# Minibinder design against [ribosomal protein bS18]-alanine N-acetyltransferase

The target is [ribosomal protein bS18]-alanine N-acetyltransferase from Deferribacter.

Target sequence: MIRLATHNDLEDIYNIEVEVYDDPWSLESFENELESSTSYVYVYEEEQIIGFVIYWDLGEEVEIANIAVKKSFQGKGVGRKLLDFVLNNTDALYYYLEVESNNEKAIKLYTSFGFLEYNFRKHYYGLNRHAKLMKLIKG

Starting binder: QSELEELTEKSLLLAFARFLRETPPNPDVRAFFDEFIEYLRDQGFEVLDSDRERIYELFLRRRDRKGRRQ

A model of the two together, with the target as the first chain:
């Protein structure tokens, strides 16, 4: 089930973030997202919280700011369900995200939703860690 | 003159998202922040000295680019 996160979820969200990413957001950053009127934090919960998505609803644009799935639950369509939720729960003209250029699985997922690369940034995530900047035009 | 844009959380975040998309990254954090301030002014925002700390906090929080590799 995908539901809006609460302050009580912060530690579980943070634990997924640090498991998945080498340079995680701070716990304070997640708390700030929960308190922002333009940021939306959703969790994928079954018996436990196994994934989350954070997006910024900027009116005609939506930025998918962070998304992660607990390692033990990856490869089971959770990321797809989170992304589908964002697209169906918002009404923007443009959707934006950035993804590391060697992340073939994630790029395939985003492409399957109609996201297309519009720019490429060398060393965006660090030396030799490049980003694809991708955009979905929904109308 | 009233063409100045109102500096709200939403308008600031939208401007920042656009800035990141349009501007090459700069590893000098202070210089990159100064570039963002100039970008805001170019977009029609009146950026007062009293606004800078709030803008800097958003800038640092949203600058995290560790990857969205799902």
């Amino acid at each position: 089930m995908i539901r809006l996160a609460t302050h009580n979820d912060l530690e579980d969200i943070y634990n997924i973030e640090v498991e998945v990413y080498d340079d995680p957001w701070s716990l304070e950053s997640f708390e700030n997202e929960l308190e922002s009127s333009t940021s939306y934090v959703y969790v994928y919960e079954e018996e436990q919280i196994i994934g989350f998505v954070i997006y910024w609803d900027l009116g005609e644009e939506v930025e998918i700011a962070n998304i992660a799935v607990k390692k033990s639950f990856q490869g089971k369509g959770v990321g797809r369900k989170l992304l589908d939720f964002v697209l169906n729960n918002t009404d923007a003209l443009y959707y934006y995200l950035e993804v590391e250029s060697n992340n073939e699985k994630a790029i395939k997922l985003y492409t399957s939703f109609g996201f297309l690369e519009y720019n490429f940034r060398k060393h965006y995530y660090g030396l030799n860690r490049h980003a694809k900047l991708m955009k979905l035009i929904k109308g | 003159q009233s063409e100045l844009e109102e500096l709200t959380e939403k308008s600031l975040l939208l401007a920042f998202a656009r800035f990141l998309r349009e501007t090459p990254p700069n590893p000098d954090v202070r210089a990159f922040f100064d570039e963002f301030i100039e970008y805001l002014r170019d977009q029609g925002f009146e950026v007062l000295d009293s606004d800078r700390e709030r803008i800097y906090e958003l800038f640092l929080r949203r600058r995290d680019r560790k990857g969205r590799r799902q």

All structures and outcomes here are computational predictions, untested by experiment.

## Helix 1 and the adjoining loop

Round 1 makes the swap Lys10Arg in the starting binder, which serves as the template, the best design so far. Lys10, in helix 1, rests against target Thr38 and Leu58. Predicted affinity is about the same, so the swap is dropped. Arginine touches the same residues, suggesting that either long, positive side chain fits.

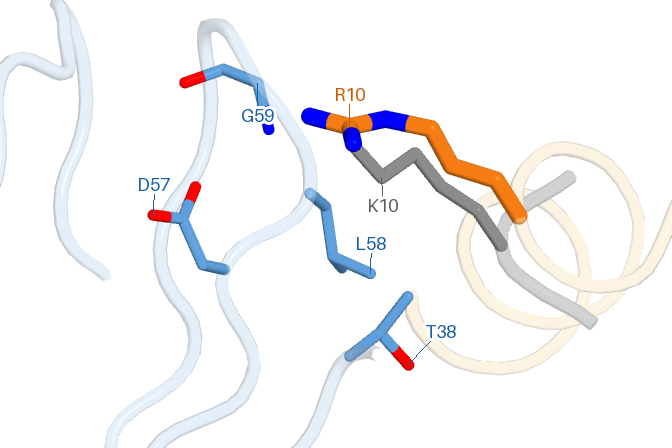
Lys10Arg near target Thr38 and Leu58, with the old side chain gray, the new one orange and target residues blue. Here and below, any dashes link polar atoms that lie close in one sampled model; the description keeps to bonds found in a majority of the models.

Round 2 tries Pro24Trp in the loop after helix 1, where the proline grazes target Arg121. By the model, the variant is about as likely to bind, and the template stands. Tryptophan lies more fully against that arginine, but the added contact appears to be worth little.

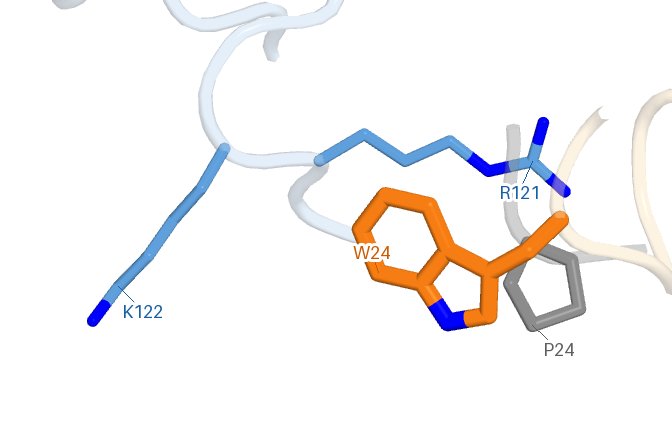
Pro24Trp beside target Arg121 and Lys122.

## Helix 3 and the tail

Round 3 makes Arg68Lys in helix 3, where the arginine brushes target Tyr21, Glu98, Val99, Tyr110 and Tyr125. The variant ties with the template in silico and is set aside. Lysine keeps only a faint contact with target Tyr125; there was probably little to lose.

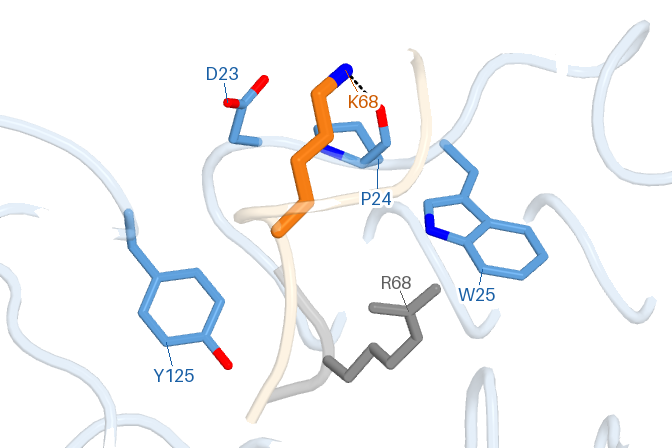
Arg68Lys near target Asp23, Trp25 and Tyr125, with the old binder overlaid on the new pose.

Round 4 tests Arg69Val in the tail. This arginine forms a salt bridge with target Glu100 but also sits near the like charge of target Arg129. Predicted affinity hardly moves, and Arg69 stays. Valine settles against target Ile67, Leu109 and Tyr110, while binder Arg65 and Lys66 gain salt bridges to target Glu63 and Asp23, respectively. The tail seems to trade one arrangement for a comparable one.

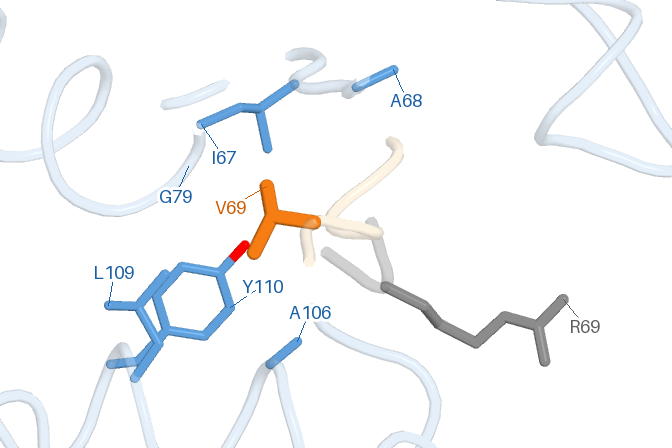
Arg69Val near target Ile67, Leu109 and Tyr110, with the old binder overlaid on the new pose.

Round 5 brings Arg61Lys, at a helix 3 position that leans on target Asn32. The swap is predicted to leave binding much as it was and is not kept. Lysine makes the same contact, so arginine's particular head group seems unnecessary.

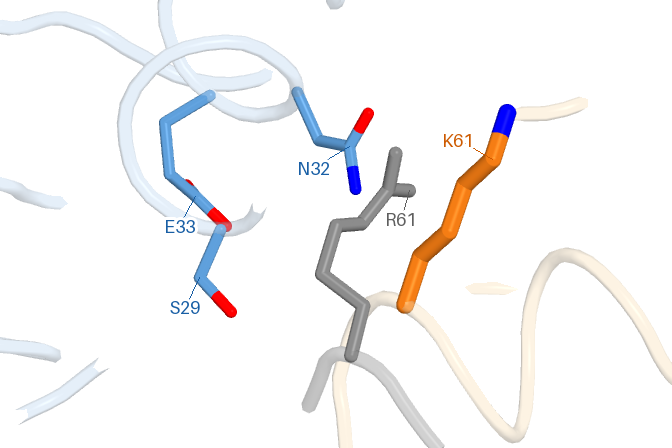
Arg61Lys beside target Ser29, Asn32 and Glu33.

Round 6 makes Arg65Leu in helix 3. The arginine lies against target Tyr124 and Tyr125 and hydrogen-bonds to the former. The variant outperforms the template in silico and replaces it. Leu65 nestles against target Trp25 and Trp56, with a backbone hydrogen bond to Trp25. Those broad aromatic rings probably suit a nonpolar side chain better than a charged one. Other contacts shift too: binder Arg62 gains a hydrogen bond to target Thr38, and binder Leu13 leaves target Trp56 and Leu58 for Thr38.

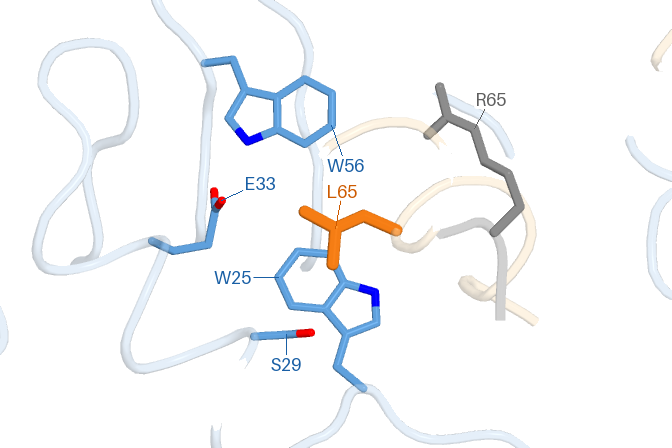
Arg65Leu near target Trp25, Glu33 and Trp56, with the old binder overlaid on the new pose.

## Helix 1 facing target Glu61 and Glu63

Round 7 tries Arg21Ile in helix 1. Arg21 forms salt bridges with target Glu61 and Glu63, rests on target Tyr96 and Tyr118, and makes a backbone hydrogen bond to target Arg121. Predicted affinity is far lower, and the swap is discarded. The binder can no longer be placed reliably, so its new contacts are unknown. Losing the charge that pairs with both glutamates is a likely cause.

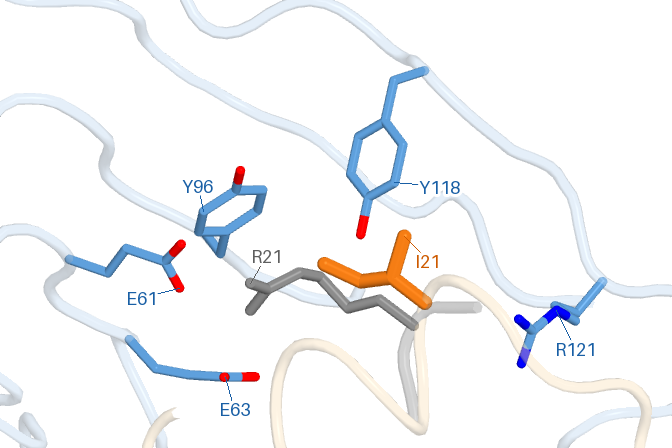
Arg21Ile near target Glu61, Glu63 and Tyr96, with the variant overlaid on the template's pose.

Round 8 combines Leu14Trp, Leu20Gln and Lys66His. In helix 1, Leu14 touches target Leu58 and Glu61, and Leu20 has a backbone hydrogen bond to target Arg121. In helix 3, Lys66 lies on target Trp56 and pairs with target Glu63 and Glu98. The set is predicted to diminish binding and is dropped. Trp14 keeps only target Leu58, Gln20 retains the backbone bond, and His66 just skims target Glu98 and Tyr124. Binder Arg18 also loses a salt bridge to target Glu60. Histidine, short and mostly neutral, may suit this acidic patch poorly, though no swap is isolated.

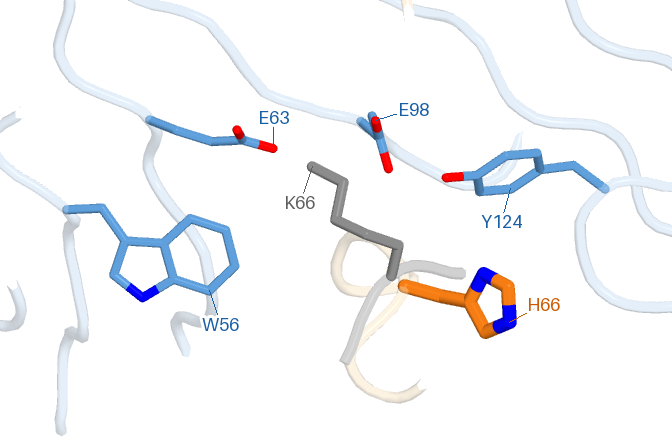
Lys66His among target Trp56, Glu63, Glu98 and Tyr124.

Round 9 tests Arg21Trp, again replacing the partner of target Glu61 and Glu63. By the model, this variant is far less likely to bind, so the template holds. No dependable pose emerges. A large ring could in principle stack on the nearby tyrosines, but apparently cannot make up for the charge.

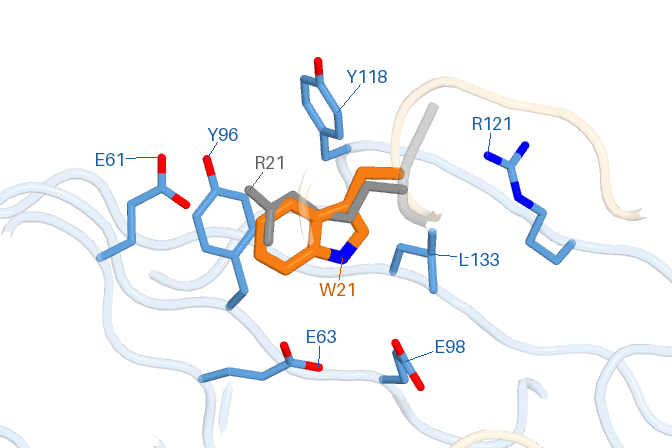
Arg21Trp with target Glu61, Glu63, Tyr96 and Tyr118.

Round 10 makes Arg21Phe at the same site among the target's glutamates and tyrosines. It underperforms badly in silico and is rejected. Its placement is uncertain too. With branched and aromatic replacements faring alike, nonpolar contact alone seems insufficient here.

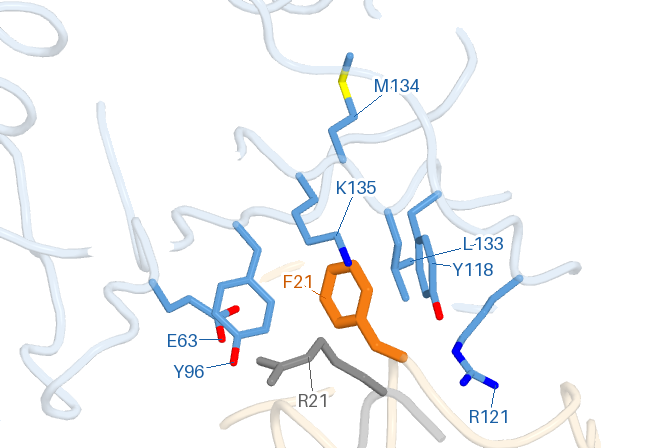
Arg21Phe with target Glu63, Tyr96, Tyr118 and Arg121.

Round 11 introduces Ala17Leu, one helical turn earlier, where alanine scarcely reaches target Leu58 and Glu63. The swap is predicted to boost binding and joins the template. Leu17 presses against target Trp56 and Glu63, and binder Leu13 regains target Trp56 and Leu58. The longer side chain probably fills space that alanine leaves empty, extending the nonpolar cluster around the tryptophan.

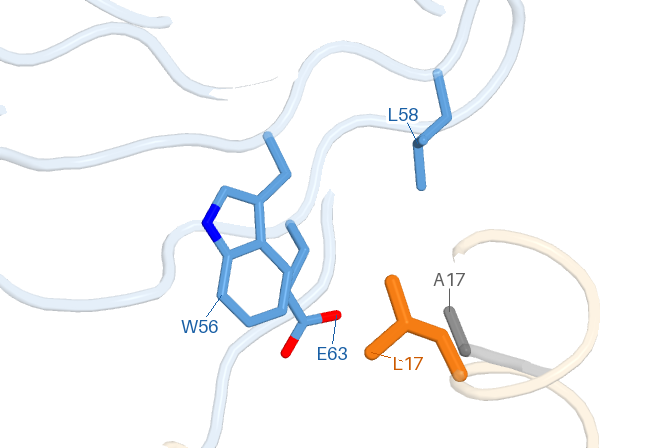
Ala17Leu beside target Trp56, Leu58 and Glu63.

## Across the helices and loops

Round 12 combines Glu9Lys, Arg62Ile and Gln70Met. Glu9, in helix 1, hydrogen-bonds to target Ser36 and Ser37. Arg62, in helix 3, pairs with target Glu33, hydrogen-bonds to target Ser36 and Thr38, and touches target Trp56. The terminal Gln70 brushes target Asp23, Tyr125 and Arg129. Predicted affinity is essentially unchanged, and none is kept. Lys9 only grazes target Ser36, Ile62 retains target Trp56, and Met70 finds no lasting partner, while binder Arg68 gains contact with target Trp25. The lost polar bonds may be worth little, or the new contact may offset them.

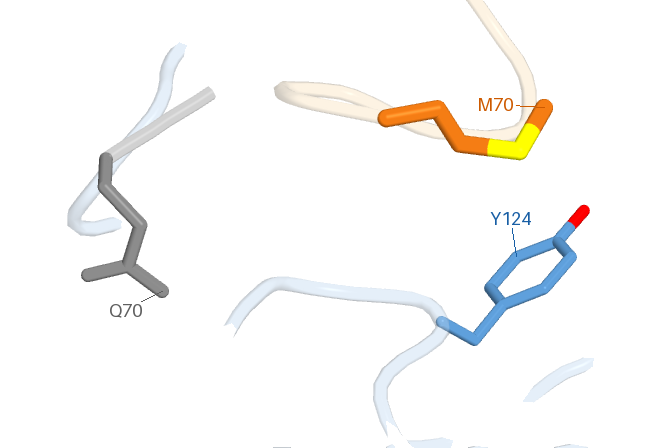
Gln70Met and target Tyr124, with the old binder overlaid on the new pose.

Round 13 brings Leu20Pro, Lys66Arg and Arg68Lys. Leu20 has its backbone bond to target Arg121, Lys66 touches target Trp56 and bridges to Glu63 and Glu98, and Arg68 lightly meets target Asp23. Together the swaps are predicted to diminish binding sharply, and the template remains. There is no trustworthy pose to inspect. Proline is a plausible culprit because it lacks the backbone NH that a helix needs, but the other swaps cannot be cleared.

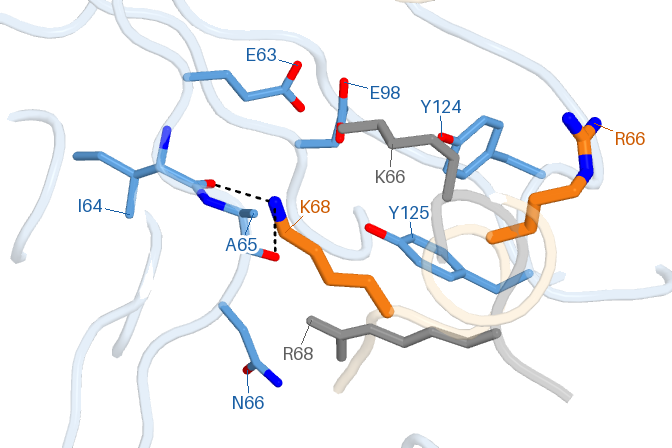
Lys66Arg and Arg68Lys near target Glu63, Glu98, Tyr124 and Tyr125.

Round 14 tries Glu9Arg, Arg21Lys and Glu22Asp, all in helix 1. Glu9 bonds to target Ser36 and Ser37, Arg21 pairs with target Glu61 and Glu63, and Glu22 skims target Arg121. The variant is much less likely to bind, by the model, and is dropped. Its contacts cannot be assigned reliably. Lysine keeps the charge at position 21, so arginine's forked head may matter as well, although the accompanying swaps leave this unproven.

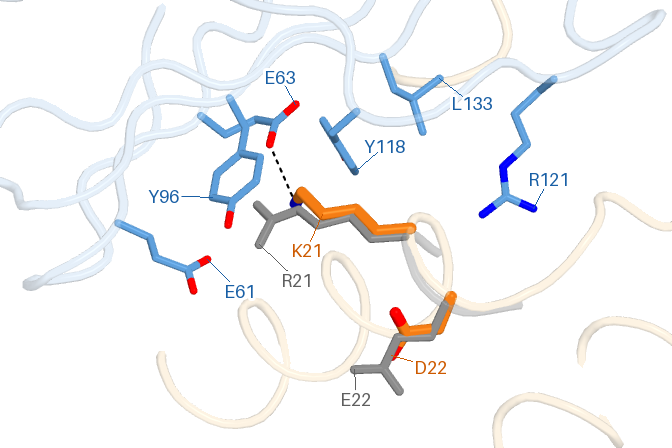
Arg21Lys and Glu22Asp near target Glu61, Glu63 and Arg121.

Round 15 makes Leu13Thr, Arg68Asn and Arg69Lys. Leu13 sits on target Trp56 and Leu58, while Arg69 rests on target Asp23 and Arg68 just reaches it. The variant matches the template in silico and is not adopted. Thr13 keeps both partners, and Asn68 stays peripheral. Lys69 forms a salt bridge with target Glu17 and touches target Tyr21, Trp25, Asn66 and Tyr125, while binder Glu9 gains contacts along target Ser36 to Thr38. The contacts do not explain why these additions bring no gain.

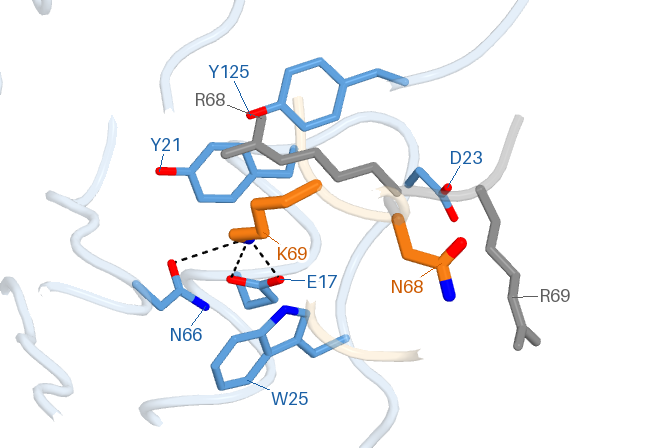
Arg69Lys and Arg68Asn near target Glu17, Asp23 and Trp25, with the old binder overlaid on the new pose.

Round 16 combines Leu17Phe, Arg21Gln and Arg69Leu. Leu17 contacts target Trp56 and Glu63, Arg21 bridges target Glu61 and Glu63, and Arg69 lies against target Asp23. Predicted affinity is much lower, so the template is retained. The model settles on no clear complex. Removing Arg21 could account for this, as in the single swaps there, so little can be inferred about Phe17 or Leu69.

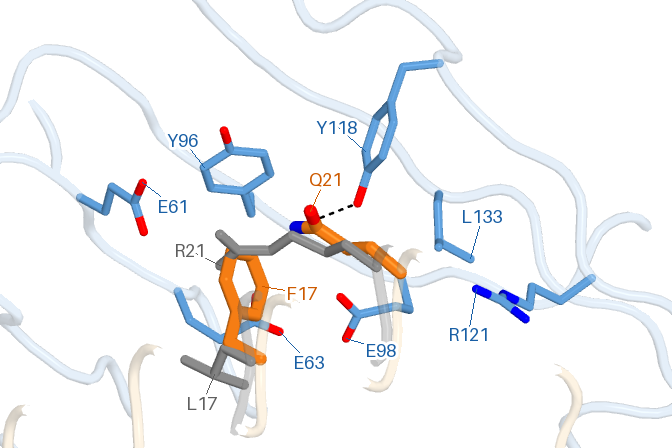
Arg21Gln and Leu17Phe near target Glu61, Glu63 and Tyr96.

Round 17 tests Arg41Lys in helix 2, where the arginine has no persistent contact with the target. By the model, binding is about as likely as before, and Arg41 stays. Lysine is equally uninvolved, which probably explains the tie, although binder Arg68 picks up a contact with target Trp25.

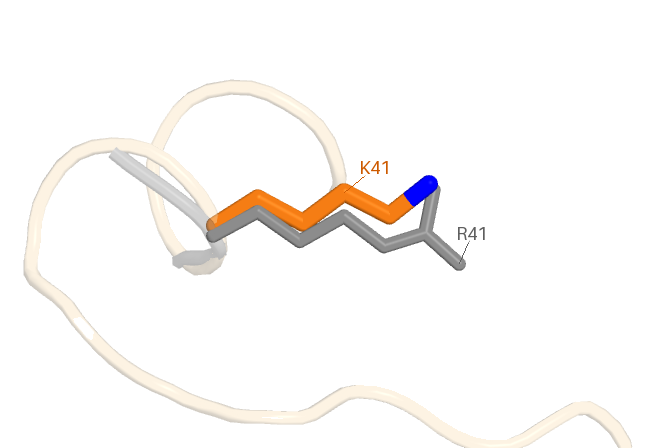
Arg41Lys, with no target residue near enough to draw.

Round 18 makes Glu9Gln, Arg18Gln and Leu65Ala. Glu9 bonds to target Ser36 and Ser37, Arg18 in helix 1 pairs with target Glu61, and Leu65 rests on target Trp25 and Trp56. The set underperforms by a wide margin in silico and is discarded. Gln9 and Gln18 only graze target Ser37 and Glu61, respectively, while Ala65 keeps the backbone bond and touches both tryptophans. The lost salt bridge and alanine's smaller surface are both plausible causes. Position 9 is less suspect, since round 12 loses the same bonds at no net cost.

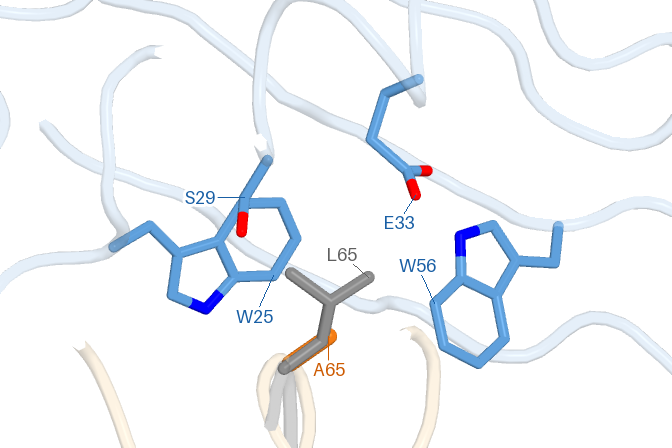
Leu65Ala beside target Trp25, Ser29, Glu33 and Trp56.

Round 19 brings Pro25Phe, Arg62Trp and Gly67Leu. Pro25, in the loop after helix 1, lies against target Tyr124. In helix 3, Arg62 engages target Glu33, Ser36, Thr38 and Trp56, and Gly67 brushes target Asp23. Predicted affinity is higher, and all three swaps enter the template. Leu67 now covers target Tyr124, Phe25 skims target Arg121, and Trp62 has no stable partner on the target. Binder Glu9 loses its bond to target Ser37. Leucine may add useful nonpolar contact and steady the helix better than glycine, but the contacts alone do not explain the gain, and no single swap can be credited.

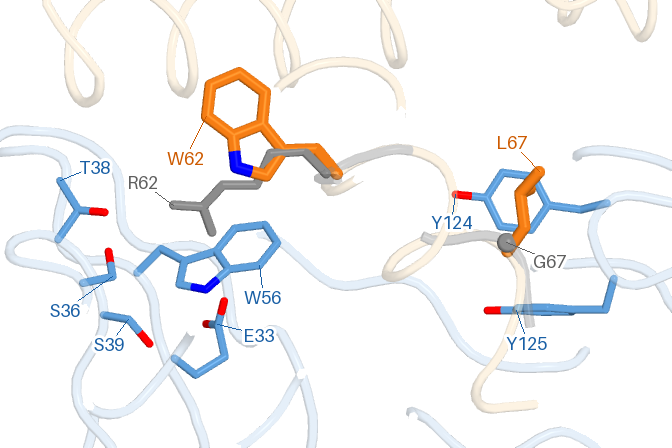
Arg62Trp and Gly67Leu with target Glu33, Thr38, Trp56 and Tyr124.

## The whole interface

The best design overall carries Ala17Leu, Pro25Phe, Arg62Trp, Arg65Leu and Gly67Leu. It far outperforms the starting binder in silico, and its interface is predicted with confidence.

Final binder: QSELEELTEKSLLLAFLRFLRETPFNPDVRAFFDEFIEYLRDQGFEVLDSDRERIYELFLRWRDLKLRRQ

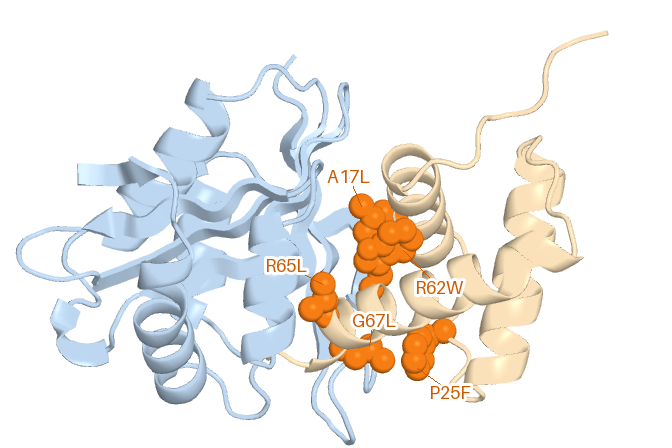
The final complex, with the target pale blue, the binder pale orange and the side chains that differ from the start as orange spheres.

## What the target wants from a binder

The predictions favor positive side chains facing the target's acidic patch. Binder Arg21 pairs with target Glu61 and Glu63, and every variant lacking it has far lower predicted affinity. Binder Arg18 meets target Glu61, and binder Lys66 meets target Glu63 and Glu98. Both look worth keeping, though they are changed only in combinations.

The predictions also favor leucines on the neighboring nonpolar surface. Single swaps support binder Leu65 on target Trp25 and Trp56, and binder Leu17 on target Trp56. Binder Leu13 and Leu14 extend this cover over target Leu58. Binder Leu67 on target Tyr124 is supported only together with binder Phe25 and Trp62.

The changes to avoid, by the model, are replacing Arg21 and, less certainly, neutralizing binder positions 18 or 66, shrinking Leu65, or putting proline in helix 1. Exchanging lysine and arginine at binder positions 10, 41, 61 or 68 offers little. Binder residues 68 to 70 touch the target in the final design but change partners readily, so a new contact there is weak evidence of higher predicted affinity.